# Reading an antibody interface with an archaeal ArsR-type protein

The target, an archaeal HTH arsR-type domain-containing protein: MAIIGSAKKELLEAIGREPSHGYELSERVGISKSSVYDHLGDLFESDLVKFKKRGRRKVYELTDKGEKLLEALE

The starting antibody Fv, with each chain numbered sequentially: VH: QVQLLESGAVLARPGTSVKISCKASGFTFTSDSMHWVKQRPGQGLEWIGGNEPDDGDPMYDPKFQGRVTITADTSTSTVFMELSSLRSEDTAVYYCAREGFAGLPYWGQGTLVTVSS VL: DIQMTQSPSSLSASVGDRVTITCKASQDIDDLLSWYQQKPEKAPKSLIYYAKRLADGVPSRFSGSGSGTDYTLTISSLQPEDFATYYCLQDYTLPYTFGGGTKVEIK

Structure prediction before any mutation:
Amino acid sequence: MAIIGSAKKELLEAIGREPSHGYELSERVGISKSSVYDHLGDLFESDLVKFKKRGRRKVYELTDKGEKLLEALE
Amino acid sequence: QVQLLESGAVLARPGTSVKISCKASGFTFTSDSMHWVKQRPGQGLEWIGGNEPDDGDPMYDPKFQGRVTITADTSTSTVFMELSSLRSEDTAVYYCAREGFAGLPYWGQGTLVTVSS
Amino acid sequence: DIQMTQSPSSLSASVGDRVTITCKASQDIDDLLSWYQQKPEKAPKSLIYYAKRLADGVPSRFSGSGSGTDYTLTISSLQPEDFATYYCLQDYTLPYTFGGGTKVEIK
């Protein structure tokens, strides 16, 4: 496991506490919306997060792999 | 690599139904959204609806609500679109597409449906 | 539902020209806008997602910009293979909606 950046770790922790829309994560983690989507893109490519639709919008959740990674970091 | 292979062209009469398919490969079919997009000859792209194969709860554009049914078979990694009460304006190419992190990065080759009397 | 107004509907340009295409959303779509290129009898091809991120394999002469309701696709120096129809799509909220398209033709 390479060292995961603090923003990505904070996003994983936030999503793990509660599945969220991308814009909500910006406020919860305290970084710009552009940075949130950069990190989510990387996390999605690494199979650490997934999405599903809740109502009409995407909501991001941890994958099993993402949950296990977060456990290992704690 | 992600590939989406659609079923062959269909010729149908008005008032009948058509069911077309889109077989996916190169990814796990349990966590992604699949969508259908209509394009009439010489016209633009029009979103019809989508399905999340895990949850099985499709969402449709209101103008197709009641005539379109999107289903999935995860054992064969295939999504289906059935369009009923066919009209001449349903003559179009129908694309399946897979939603990525954002947008629709993966597209099938399109299925031509021709509705004629 | 979100309306996407794309302009112009068509344009004529020469190889080497700078081309700009705009999409305006009827409400803020939080940069969840993508751009597609479509050539005759072919499926659309993804160019840009999340307003400004290049899809894999897309040449750097393509760029996306904008925020809120106003978005722009730019081709910095038009090449012969860029003559096609371009569409935007908002994937902020269902139902997803495309712009009306912009046909880019050889002058």

The target site has a helical part, including Tyr37, Leu40, Gly41 and Phe44, beside a strand-and-loop stretch carrying Phe51, Lys53, Arg56, Lys58 and Tyr60. It therefore offers both nonpolar surface and positive charge. All structures and binding outcomes here are computed, and none has been tested experimentally.

## 1. Light Leu94His

This replacement is predicted to diminish binding sharply. Leu94, in CDR-L3, rests against target Lys53 and Arg56 and hydrogen-bonds to the latter through its backbone. The histidine candidate has no reliable pose; a polar ring may suit the hydrocarbon stems of these side chains poorly.

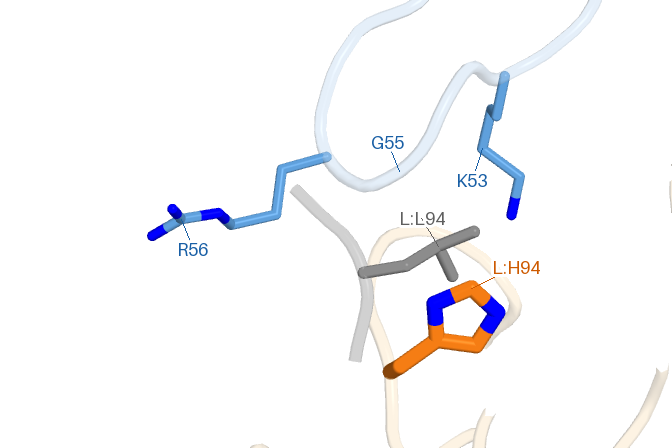
Light Leu94His near target Lys53, Gly55 and Arg56, with the old side chain gray, the new one orange and target residues blue. Throughout, dashed lines are the polar contacts of just the one model drawn; only those that persist from model to model count as bonds in the text.

## 2. Heavy Thr30Asp/Gly100Gln, light Lys52Ser/Tyr96Leu

Predicted affinity decreases. Heavy Gly100 and light Tyr96 only graze the target, and the other two positions make no lasting contact. Glutamine might crowd target Phe44 and Phe51, but the pose is uncertain and the cause unresolved.

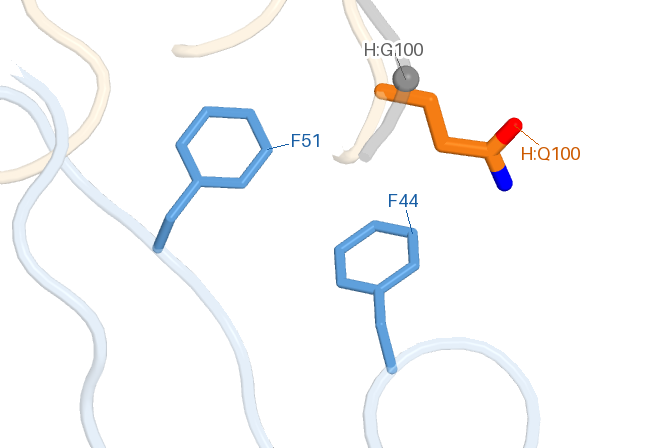
Heavy Gly100Gln near target Phe44 and Phe51, overlaid on the earlier pose.

## 3. Heavy Ser33Thr/Glu99Lys/Phe101Tyr, light Tyr96Arg

This candidate is a much poorer predicted binder. In CDR-H3, Glu99 forms salt bridges with target Lys53 and Lys58, while Phe101 lies against the helical patch. No dependable pose remains, plausibly because heavy Lys99 and light Arg96 bring positive charge toward those lysines.

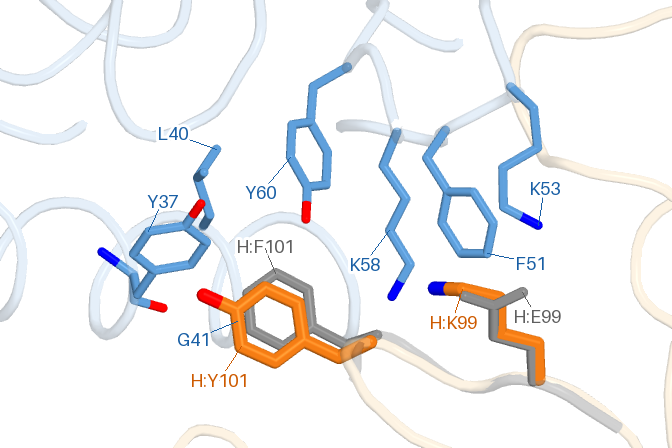
Heavy Phe101Tyr/Glu99Lys near target Leu40, Lys53 and Lys58, overlaid on the earlier pose.

## 4. Light Tyr50Trp/Leu94Phe

Predicted affinity falls. Tryptophan in CDR-L2 keeps target Tyr37 and also reaches Leu40 and Tyr60, while light Phe94 preserves leucine's contacts. However, heavy Glu52 loses its packing on target Lys52 and its bond to the Lys53 backbone, and heavy Phe101 leaves Tyr37. The larger rings may displace their neighbors.

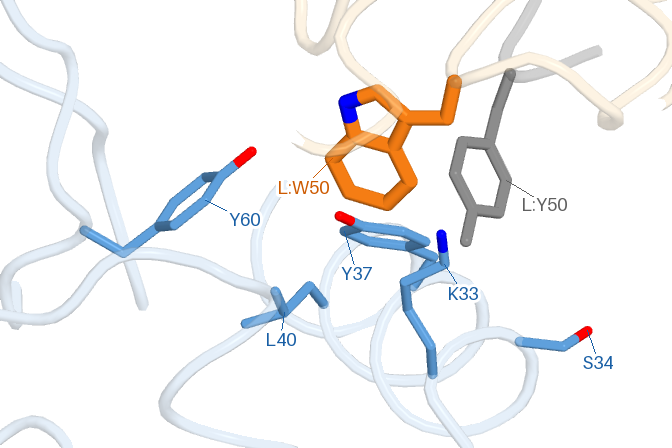
Light Tyr50Trp near target Tyr37, Leu40 and Tyr60.

## 5. Light Asp30Gln/Leu94Glu

Together these are predicted to diminish binding greatly. Glutamine gives up the charge that pairs light Asp30 with target Lys33, and glutamate replaces a nonpolar contact. The pose is unresolved, but nearby positive charge does not appear sufficient to make an acid suit light position 94.

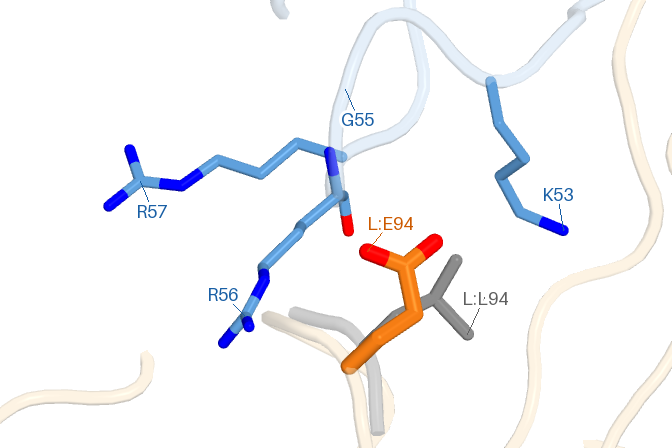
Light Leu94Glu near target Lys53, Arg56 and Arg57, overlaid on the earlier pose.

## 6. Heavy Glu99His/Phe101Asp, light Pro95Ser/Tyr96Lys

Predicted affinity drops steeply, with no reliable pose. Heavy position 99 loses the charge that attracts the target lysines, and heavy Asp101 would face nonpolar target Leu40 and Phe44, where shedding water is costly. The light replacements alter marginal contacts but could also disturb their loop.

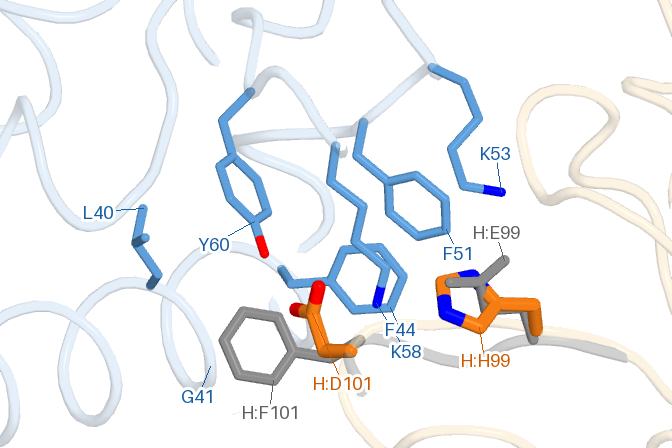
Heavy Phe101Asp/Glu99His near target Phe44, Lys53 and Lys58, overlaid on the earlier pose.

## 7. Heavy Phe101Tyr, light Thr93Ser

The result is a far poorer predicted binder. Light Thr93 only brushes target Arg56 and Arg57, so suspicion falls on the hydroxyl added at heavy position 101, which may not fit against target Leu40 and Gly41. With paired replacements and an uncertain pose, this remains an inference.

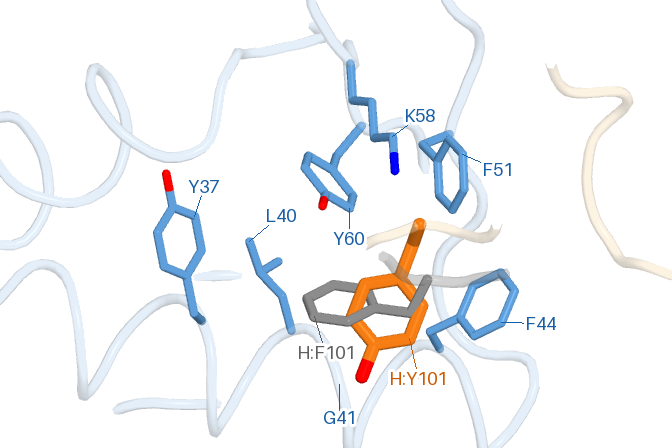
Heavy Phe101Tyr near target Leu40, Gly41, Phe44 and Tyr60.

## 8. Heavy Ser31Tyr, light Leu94Gln

This pair is predicted to diminish binding. Heavy Ser31, in CDR-H1, scarcely reaches target Phe51, and tyrosine adds bulk there. Light position 94 again turns polar, a possible cause, although no trustworthy pose is available to check.

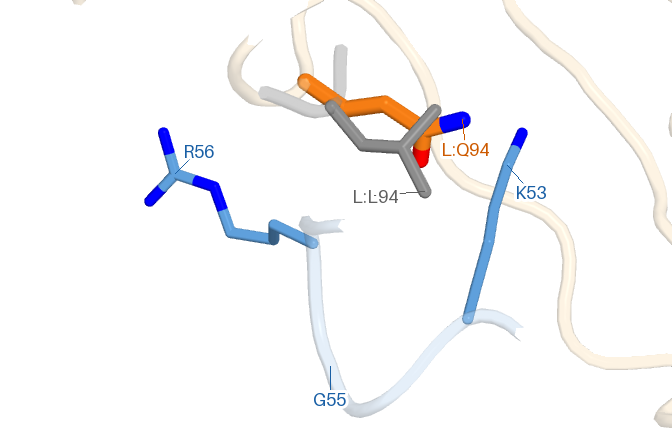
Light Leu94Gln near target Lys53, Gly55 and Arg56.

## 9. Heavy Glu52Leu/Phe101Asn/Ala102Gly, light Leu32Tyr

Predicted affinity decreases greatly, and the pose is indeterminate. Leucine cannot reproduce the salt bridge from heavy Glu52, in CDR-H2, to target Lys53, and asparagine offers the helical patch a polar amide. Either could matter more than the changes at the other, peripheral positions.

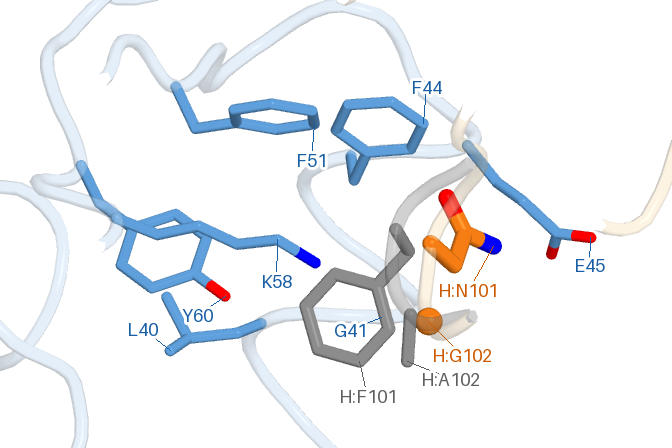
Heavy Phe101Asn/Ala102Gly near target Leu40, Phe44 and Lys58, overlaid on the earlier pose.

## 10. Heavy Ala102Trp/Gly103Ser, light Tyr50Met/Leu94Asn

This is a much poorer predicted binder, with no settled pose. Tryptophan adds bulk beside target Lys58, methionine removes the ring lying against target Tyr37, and light position 94 becomes polar. Their effects cannot be separated.

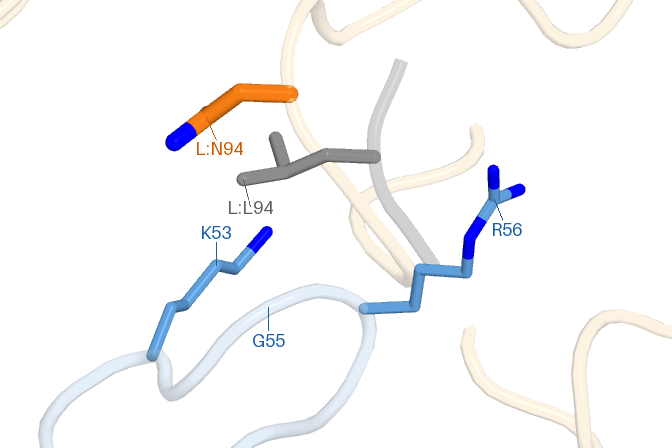
Light Leu94Asn near target Lys53, Gly55 and Arg56.

## 11. Heavy Ser33Gly

On its own, this is predicted to diminish binding severely. Serine hydrogen-bonds to target Lys53. Glycine removes that hydroxyl and may also loosen CDR-H1; without a reliable pose, either explanation is open.

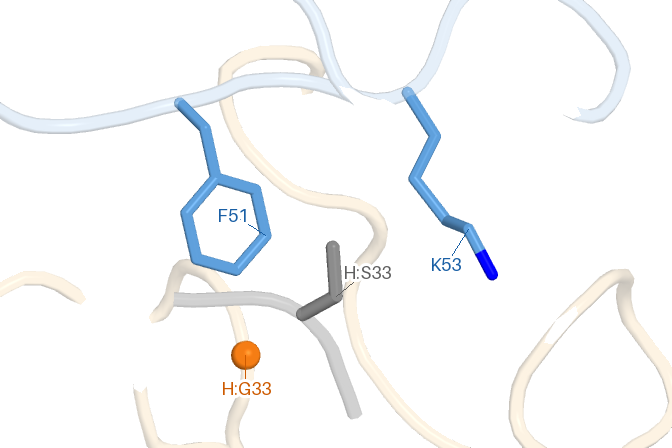
Heavy Ser33Gly near target Phe51 and Lys53.

## 12. Light Tyr50Phe

Predicted affinity increases, and this replacement is carried forward. The ring still meets target Tyr37, now joined by light Leu32. Light Asp30 reaches target Tyr23, and the heavy Gly100 backbone bonds to target Lys58. Removing the hydroxyl may let the Fv settle differently.

Heavy Ser33 loses its bond to target Lys53, suggesting that this bond alone does not explain candidate 11. Heavy Glu52 also loses contacts, as in candidate 4, so that loss need not be decisive.

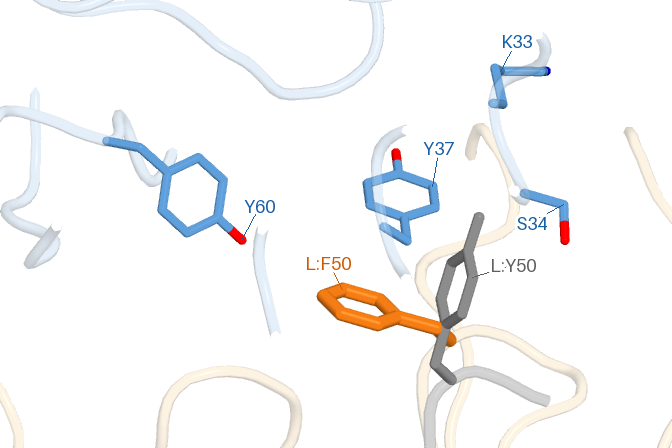
Light Tyr50Phe near target Lys33, Ser34, Tyr37 and Tyr60.

## 13. Heavy Glu99Trp

Compared with the best design so far, now carrying light Phe50, predicted affinity plunges. Tryptophan cannot form glutamate's salt bridges to target Lys53 and Lys58, and no credible pose emerges. This isolated replacement supports a need for the acid, though bulk may contribute.

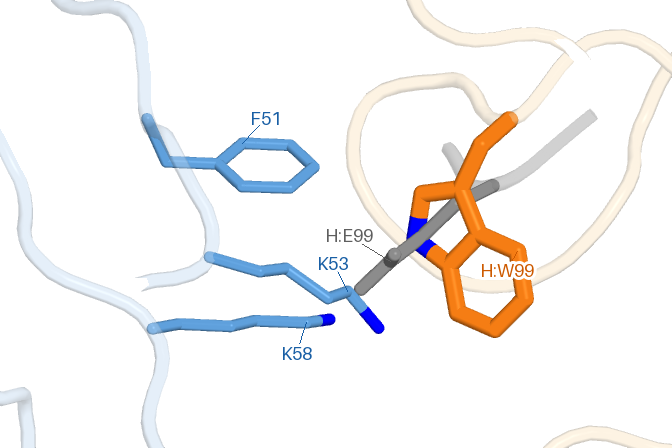
Heavy Glu99Trp near target Phe51, Lys53 and Lys58.

## 14. Heavy Ser31Asn/Gly100Val/Phe101Pro, light Leu32Met

This candidate is a far better predicted binder, and all four replacements are kept. The pose shifts. Heavy Asn31 gains a hydrogen bond to target Asp47 and rests on Lys50, while heavy Val100 adds packing on target Phe44. Heavy Pro101 covers target Leu40, Gly41, Phe44 and Tyr60 as phenylalanine did, adding Phe51 but losing a backbone bond to Tyr60. Light Met32 retains target Tyr37.

Heavy Ser33 and Glu52 also recover their lost contacts. Compact nonpolar residues may fit the patch well, and proline may stiffen the loop, but no single replacement can take the credit.

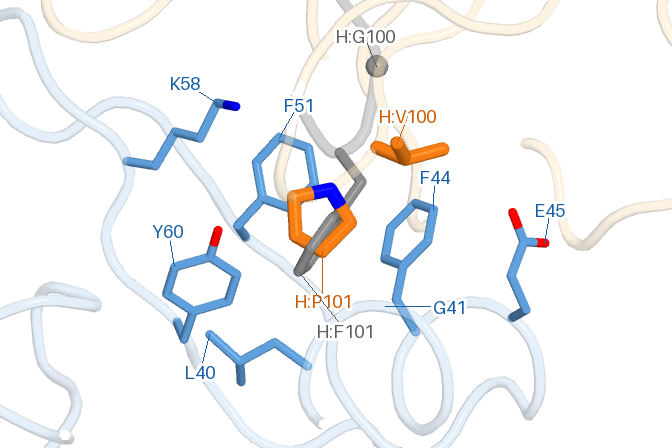
Heavy Phe101Pro/Gly100Val near target Leu40, Gly41, Phe44, Phe51 and Tyr60.

## 15. Light Asp30Ile/Leu94Val

These replacements are predicted to boost binding, and both join the best design so far. Isoleucine, in CDR-L1, trades the salt bridge to target Lys33 for packing on Tyr23. Valine keeps leucine's contacts with a smaller nonpolar side chain.

In CDR-H2, heavy Glu52 and Pro53 gain packing on target Lys53 and Lys52, respectively. That and the new tyrosine contact may outweigh the costs: heavy Asp55 loses its salt bridge to target Lys52, and heavy Asp54 approaches the like-charged target Glu61.

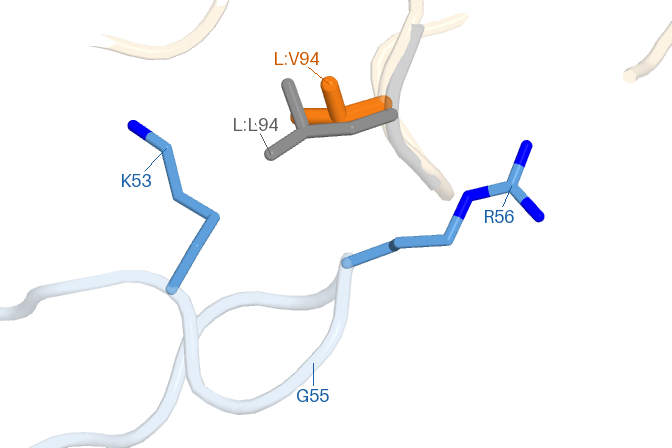
Light Leu94Val near target Lys53, Gly55 and Arg56.

## 16. Heavy Glu99Tyr/Pro101Ile, light Tyr49His/Thr93Tyr

Predicted affinity decreases sharply, leaving no dependable pose. The candidate replaces light Tyr49, a framework residue bonded to target Asp38, and the proline on the helical patch. It also removes the acid at heavy position 99, which could suffice, so isoleucine cannot be judged separately.

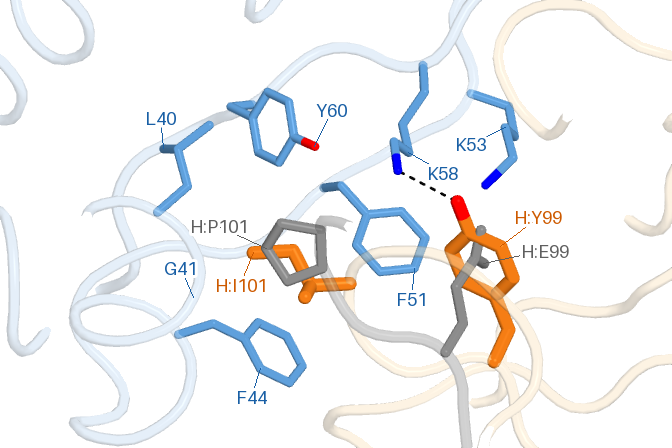
Heavy Pro101Ile/Glu99Tyr near target Phe44, Phe51, Lys53 and Lys58.

## 17. Heavy Gly103Ser, light Ile30Val

This is a poorer predicted binder. Light Val30 keeps target Tyr23 and adds Lys33, while heavy Ser103 makes no lasting contact. Nearby, heavy Arg98 leaves target Phe44, and heavy Glu99 and Val100 lose, respectively, packing and a backbone bond with target Lys58. Glycine may permit a CDR-H3 shape that serine disturbs.

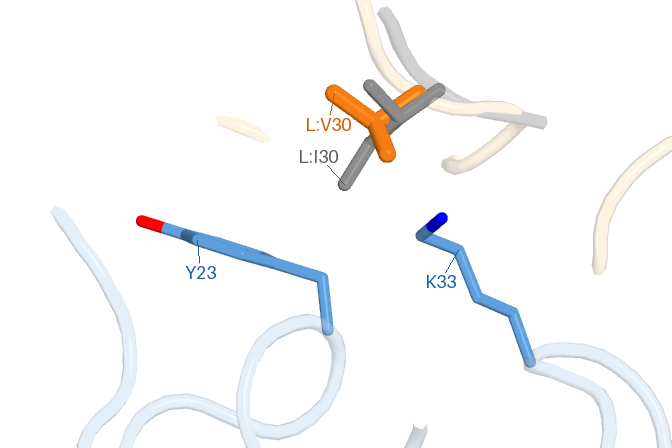
Light Ile30Val near target Tyr23 and Lys33.

## What the target asks of a binder

Candidate 15 is the best overall and a far better predicted binder than the start, with a confidently modelled interface. It carries heavy Ser31Asn/Gly100Val/Phe101Pro and light Asp30Ile/Leu32Met/Tyr50Phe/Leu94Val.

Its sequence: VH: QVQLLESGAVLARPGTSVKISCKASGFTFTNDSMHWVKQRPGQGLEWIGGNEPDDGDPMYDPKFQGRVTITADTSTSTVFMELSSLRSEDTAVYYCAREVPAGLPYWGQGTLVTVSS VL: DIQMTQSPSSLSASVGDRVTITCKASQDIIDMLSWYQQKPEKAPKSLIYFAKRLADGVPSRFSGSGSGTDYTLTISSLQPEDFATYYCLQDYTVPYTFGGGTKVEIK

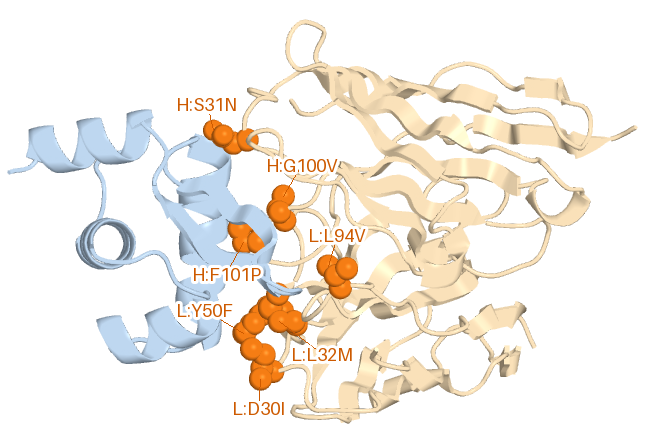
The final complex, with the target pale blue, the binder pale orange and side chains that differ from the start as orange spheres.

The predictions favor acids at heavy Glu52, heavy Glu99 and light Asp91, facing target Lys53 and Lys58. They favor compact nonpolar residues, heavy Val100 and Pro101, on the patch around target Phe44. Light Phe50 and Met32 cover target Tyr37, light Ile30 meets Tyr23, and light Val94 lies along Lys53 and Arg56. At the rim, heavy Asn31 and light Tyr49 supply hydrogen bonds to target Asp47 and Asp38.

The predictions argue against removing the acid at heavy 99 or the serine at heavy 33. Less directly, since most evidence comes from combined replacements, they disfavor polar groups at heavy 101 and light 94, larger rings at light 50 and 94 together, and replacing heavy Gly103.